# Design review: a minibinder against a bacterial endonuclease

Target, a bacterial endonuclease: MMKHGYVYILTNKKHGTLYIGVTSDLPKRIHQHREGLIDGFTKNYGLKSLVYYEAHDDITDAIQREKQMKKWRRSWKIELIESMNPLWLDLYNGLHGFPLSRE

Starting binder: QSLKTFKQRAEQLLNNAYVLVEEAEKDPDAKEELRTAAKKFERRIEKLIKKAKKNPKNPKKFIREMREQFQKFVKEILKYIKKAQ

Every structure here is computed, and every gain, loss or tie is a prediction rather than a measurement.

## 1. Y18W and R35K

With Y18W and R35K, the variant ranks level with the starting design, which remains the baseline. On binder helix 1, either ring at position 18 rests against target F98, so the larger one appears to add little. Position 35, on helix 2, makes no lasting target contact either way.

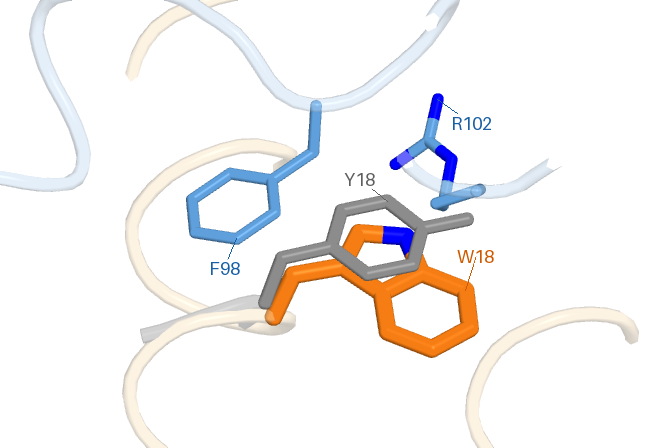
Y18W near target F98 and R102, with the old side chain gray, the new one orange and target residues blue. Each close-up shows one of several predicted models, with close polar atoms joined by dashes; only those that persist from model to model count as bonds in the text.

## 2. E23D and A38F

E23D with A38F gives a better predicted binder and becomes the baseline. The shorter acid on helix 1 still meets target L89. On helix 2, F38 reaches target F98, which alanine does not; binder E42 also gains contact with F98, while N15 stops packing there. Aromatic packing may help, but neither edit is tested alone.

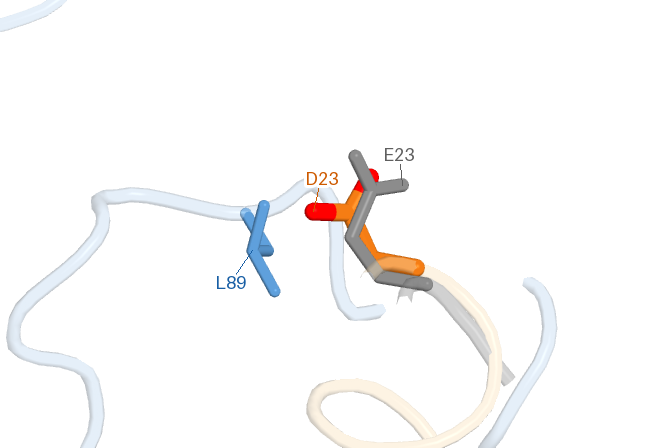
E23D beside target L89.

## 3. Q8N and Q12K

The variant carrying Q8N and Q12K ranks far lower. In the baseline, helix 1 residue Q8 hydrogen-bonds to target H4 and touches A55, while binder Q12 bonds to the target's Y53 backbone and lies against Y53 and M84. The variant cannot be placed reliably, so disruption of this patch is only an inference.

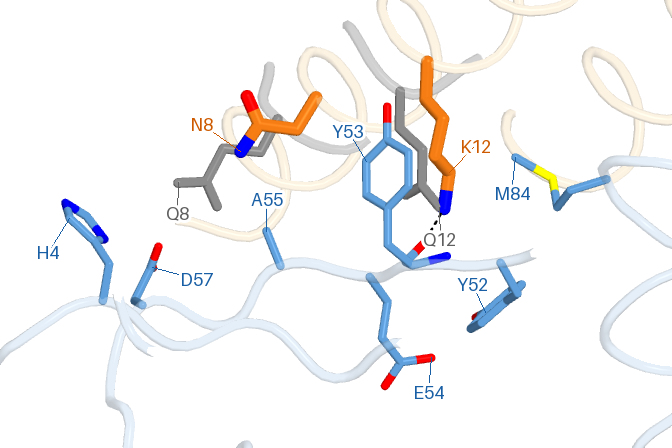
Q8N and Q12K near target H4, Y53, A55 and M84.

## 4. E11S and F70R

E11S and F70R make a much poorer predicted binder. Baseline E11, on helix 1, only grazes target L100, whereas F70, on helix 3, sits against target M84. A charge probably suits that nonpolar methionine poorly, though there is no dependable model of the complex to confirm it.

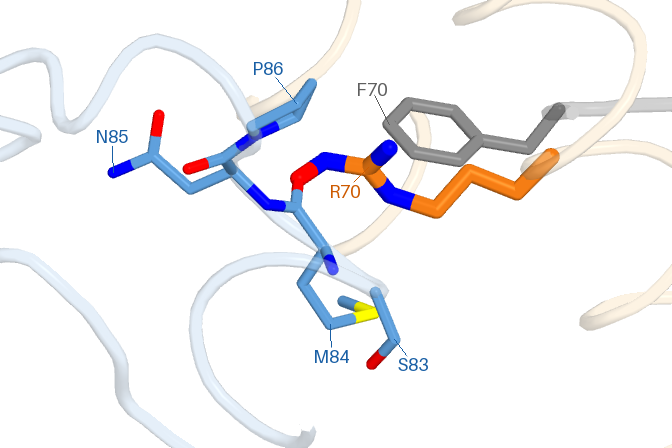
F70R near target S83, M84, N85 and P86.

## 5. E11Q and L78V

The modelled interface deteriorates with E11Q and L78V. Binder position 11 stays marginal, brushing target F98 instead of L100. On helix 3, L78 reaches target L87 and the shorter valine does not, which may explain the decline.

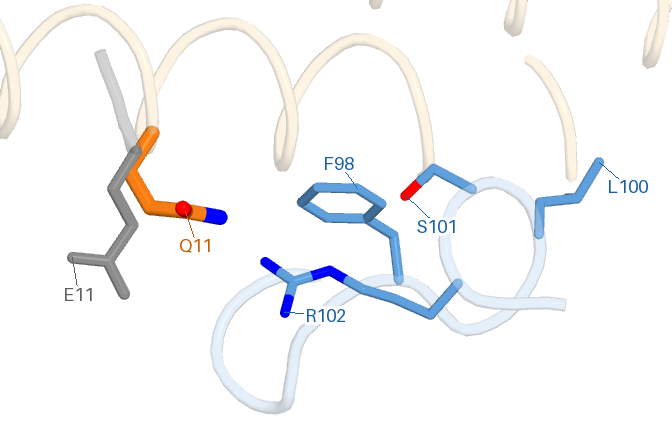
E11Q near target F98 and L100.

## 6. D23Q and Q69E

Combining D23Q and Q69E is inferior by the score. Binder position 23 leaves target L89, and position 69, on helix 3, stays off the interface. Binder K4 trades its contacts with target H4 for a salt bridge to D57, and binder N15 loses a hydrogen bond to the target's G94 backbone. The bridge apparently does not offset the losses.

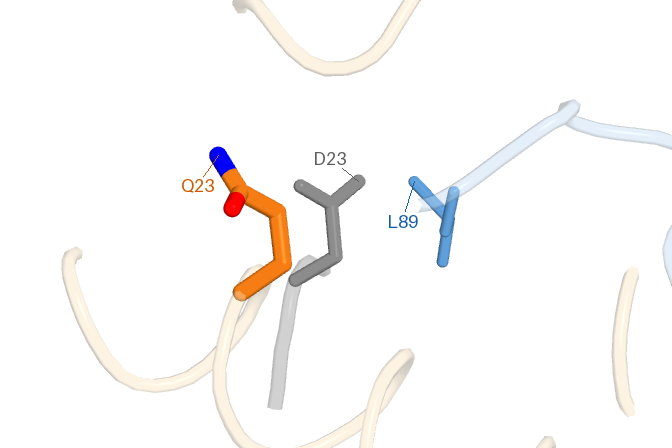
D23Q beside target L89.

## 7. T5L and F70Y

T5L with F70Y ranks lower. On helix 1, L5 replaces a hydrogen bond to target D57 with packing, while Y70 stays against target M84 and adds a bond to its backbone. Binder K4 and N15 lose hydrogen bonds to target H4 and F98 respectively, and Q8 leaves target A55. The cost cannot be assigned to either edit.

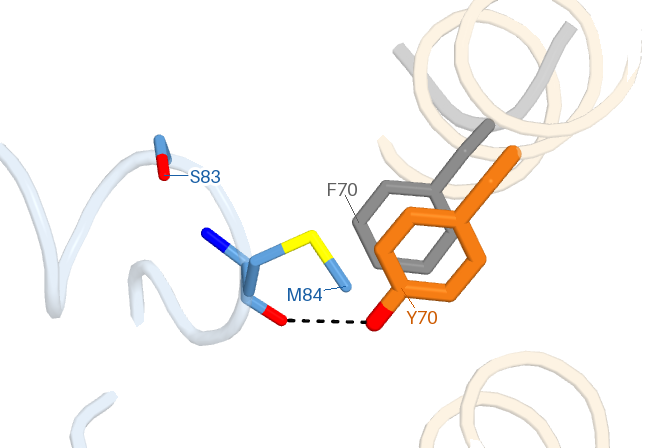
F70Y near target S83 and M84.

## 8. T5R and Q12M

T5R and Q12M are predicted to diminish binding. They replace side chains that hydrogen-bond to target D57 and the Y53 backbone, respectively. Methionine lacks glutamine's amide for that backbone bond, a plausible cause, although the variant's placement is uncertain.

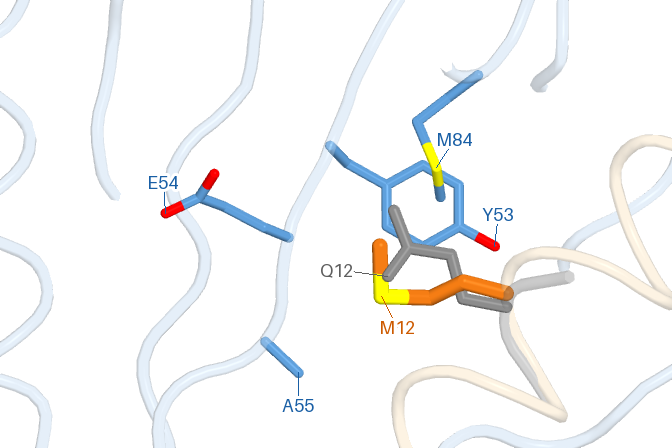
Q12M near target Y53, E54, A55 and M84.

## 9. E11L and V19M

E11L plus V19M yields a poorer predicted binder. L11 finds no steady partner. On helix 1, V19 spans target L89 and L91, but methionine keeps only L91. Binder N16, D23 and E42 also lose packing, suggesting that the longer side chain unsettles the fit.

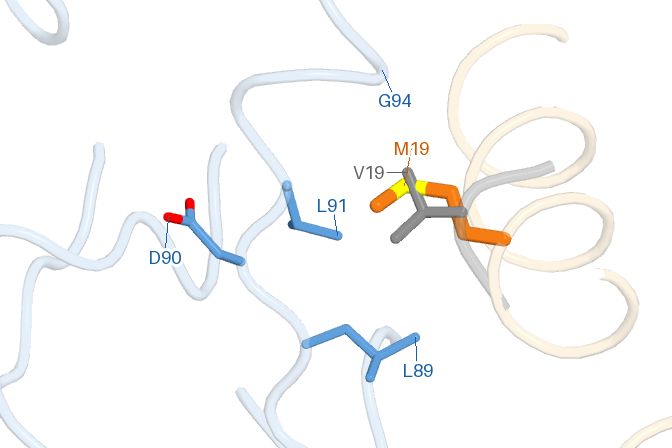
V19M near target L89 and L91.

## 10. L20Q and I81M

With L20Q and I81M, the design is far inferior by the score. Baseline L20, on helix 1, nestles against target L87 and L89, while binder loop residue I81 only skims L87. A polar amide may be unwelcome among these leucines, but no trustworthy bound structure emerges.

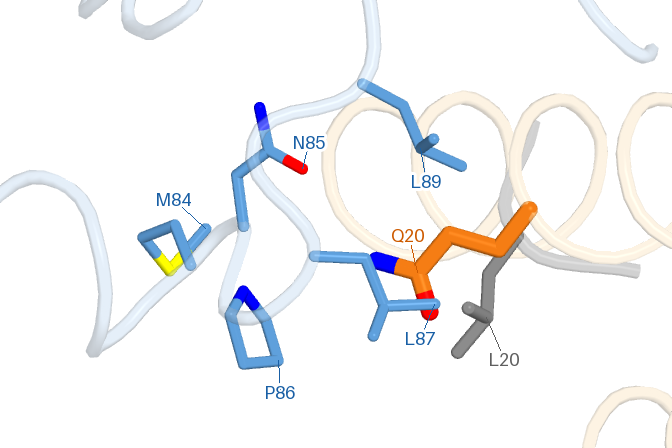
L20Q near target P86, L87 and L89.

## 11. K7I and N16L

K7I and N16L together rank far lower. On baseline helix 1, K7 scarcely reaches target L100, while N16 hydrogen-bonds to the target's M84 backbone and touches L91. Leucine cannot make that bond, but with the variant's binding mode unresolved, the cause stays open.

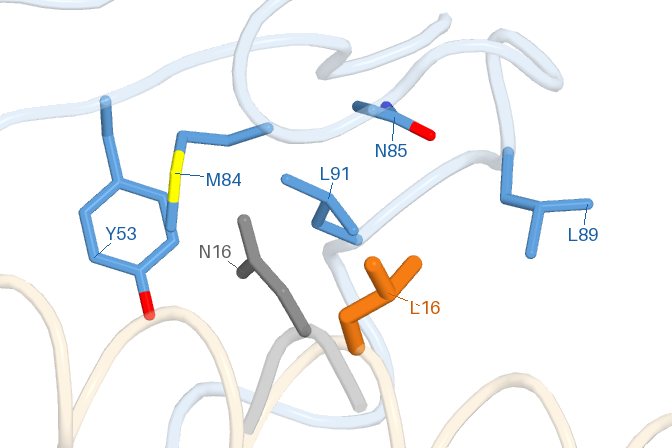
N16L near target Y53, M84 and L91.

## 12. K4R and Q8L

K4R and Q8L are predicted to boost binding, and both enter the baseline. On helix 1, R4 retains lysine's hydrogen bond and packing with target H4. L8 gives up glutamine's bond to H4 and lies against both H4 and A55, suggesting that nonpolar contact serves well here.

Binder Q12 gains target E54, and L78 gains target P86. The improvement comes despite binder N15 and N16 losing bonds to the target backbone and L20 leaving target L89.

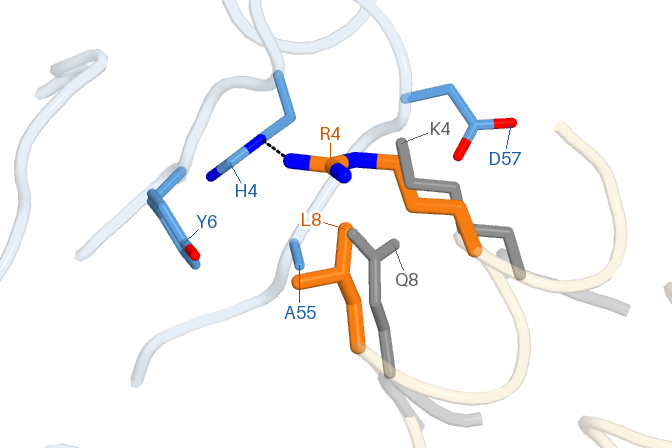
K4R and Q8L near target H4, Y6, A55 and D57.

## 13. E11I and R67K

After E11I and R67K, the modelled interface deteriorates. I11 now packs against target L100, while position 67, on helix 3, remains unengaged. Binder R4 and N15 lose hydrogen bonds to target H4 and Y53 respectively, and Q12 leaves target E54. The peripheral gain may come at the expense of more useful contacts.

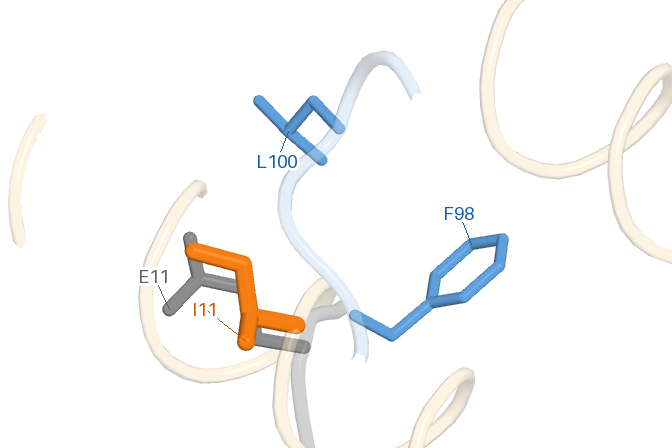
E11I near target F98 and L100.

## 14. T5L and N16I

T5L paired with N16I ranks far higher and becomes the baseline. L5 drops threonine's hydrogen bond to target D57 but covers both H56 and D57. I16 keeps target L91 and adds Y53, plausibly burying more nonpolar surface. Binder R4 gains target D57, R9 gains target A55, and Q12 bonds to the A55 backbone, although binder N15 loses its bond to target Y53 and both L20 and L78 leave target L87.

Since T5L also appears in the lower-ranked variant 7, N16I is the likelier driver, but the differing baselines and partner edits prevent a firm conclusion.

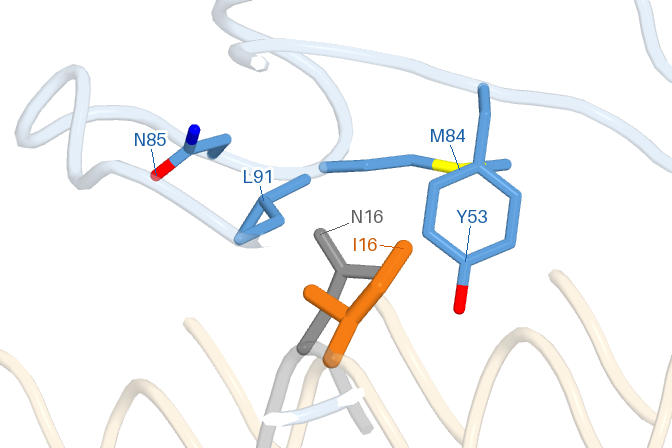
N16I near target Y53, M84 and L91.

## 15. K53R and Y80W

The K53R and Y80W variant is inferior by the score. On binder helix 2, R53 forms a new salt bridge with target E103, and binder N15 gains a bond to the target's G94 backbone. Neither ring at position 80, on helix 3, engages the target. These contacts do not explain the decline.

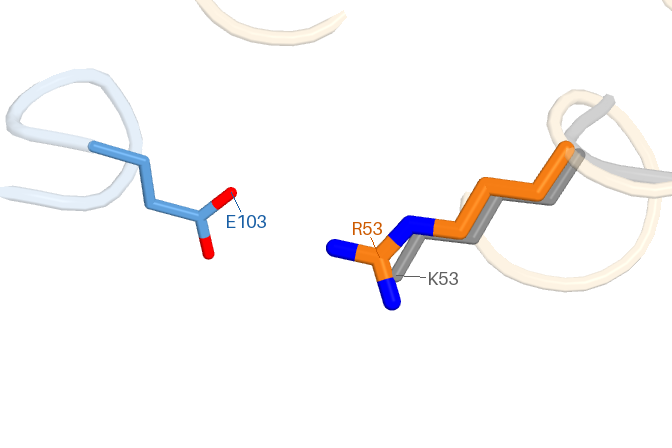
K53R beside target E103.

## 16. L5H and Q12N

L5H and Q12N are predicted to diminish binding sharply. H5 keeps target D57 but loses H56. The shorter N12 holds target Y53 but misses E54 and the A55 backbone, suggesting that glutamine's reach matters. Binder R4, R9 and N15 also lose packing.

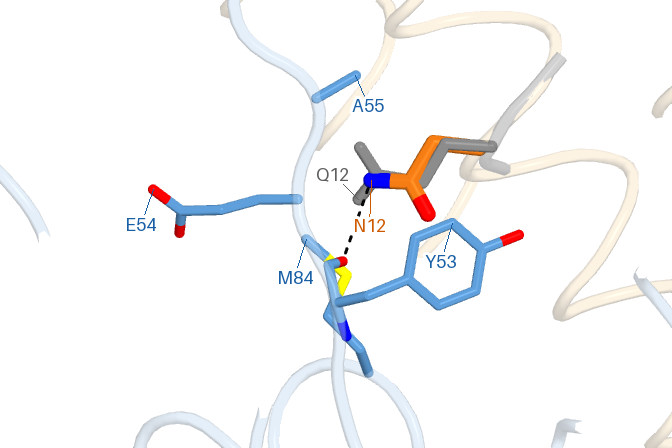
Q12N near target Y53, E54 and A55.

## 17. F38Q and F70R

F38Q with F70R produces a much poorer predicted binder. Position 38 has no steady target contact in either this baseline or the variant. R70 still touches target M84, but binder R4 and L8 lose packing with target D57, and R9 with target A55, despite new contacts from binder N15 and L20. Both F70R variants fall steeply, which points to charge beside M84 as a liability without isolating it.

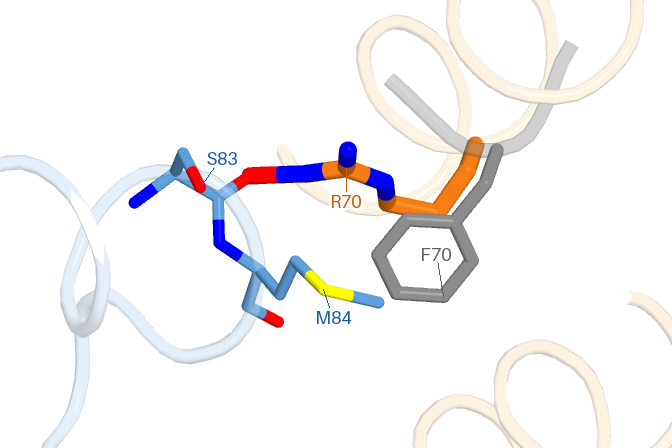
F70R near target S83 and M84.

## The final design and what the target favors

Variant 14 is the best overall, ranking far above the start with a confidently predicted interface. It carries K4R, T5L, Q8L, N16I, E23D and A38F.

Final binder: QSLRLFKLRAEQLLNIAYVLVEDAEKDPDAKEELRTAFKKFERRIEKLIKKAKKNPKNPKKFIREMREQFQKFVKEILKYIKKAQ

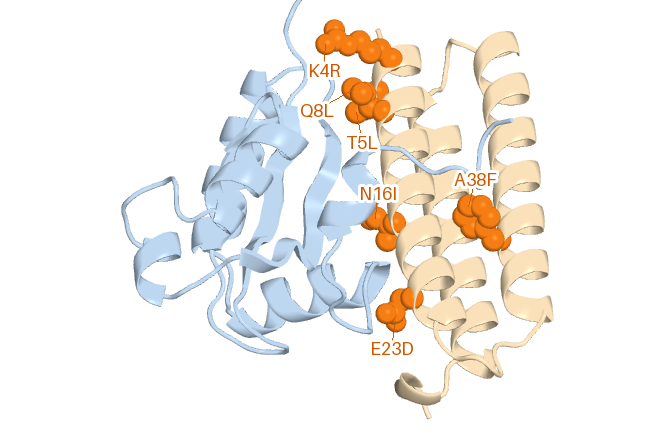
The final complex, with the target pale blue, the binder pale orange and side chains that differ from the start as orange spheres.

The predictions favor an interface carried by binder helix 1, though paired edits make each individual preference an inference. Arginine at 4 and leucines at 5 and 8 suit the target patch of H4, H56 and D57. Glutamine at 12 has the length and amide to bond to the target's Y53 and A55 backbones, and every variant replacing it ranks lower. Compact, branched I16 and V19 suit the surface of target Y53, L89 and L91, with a short acid at 23 beside L89 and an aromatic at 18 against target F98. Nonpolar binder residues complete the site: L13 and F70 on target M84, V74 and L78 on P86, and I81 on L87.

The predictions disfavor arginine at binder position 70, glutamine at 20 or 23, methionine at 19 and valine at 78. Leucine should not be assumed to stand in for isoleucine at 16. Extra peripheral contacts to target L100 or E103 bring no predicted benefit in these variants.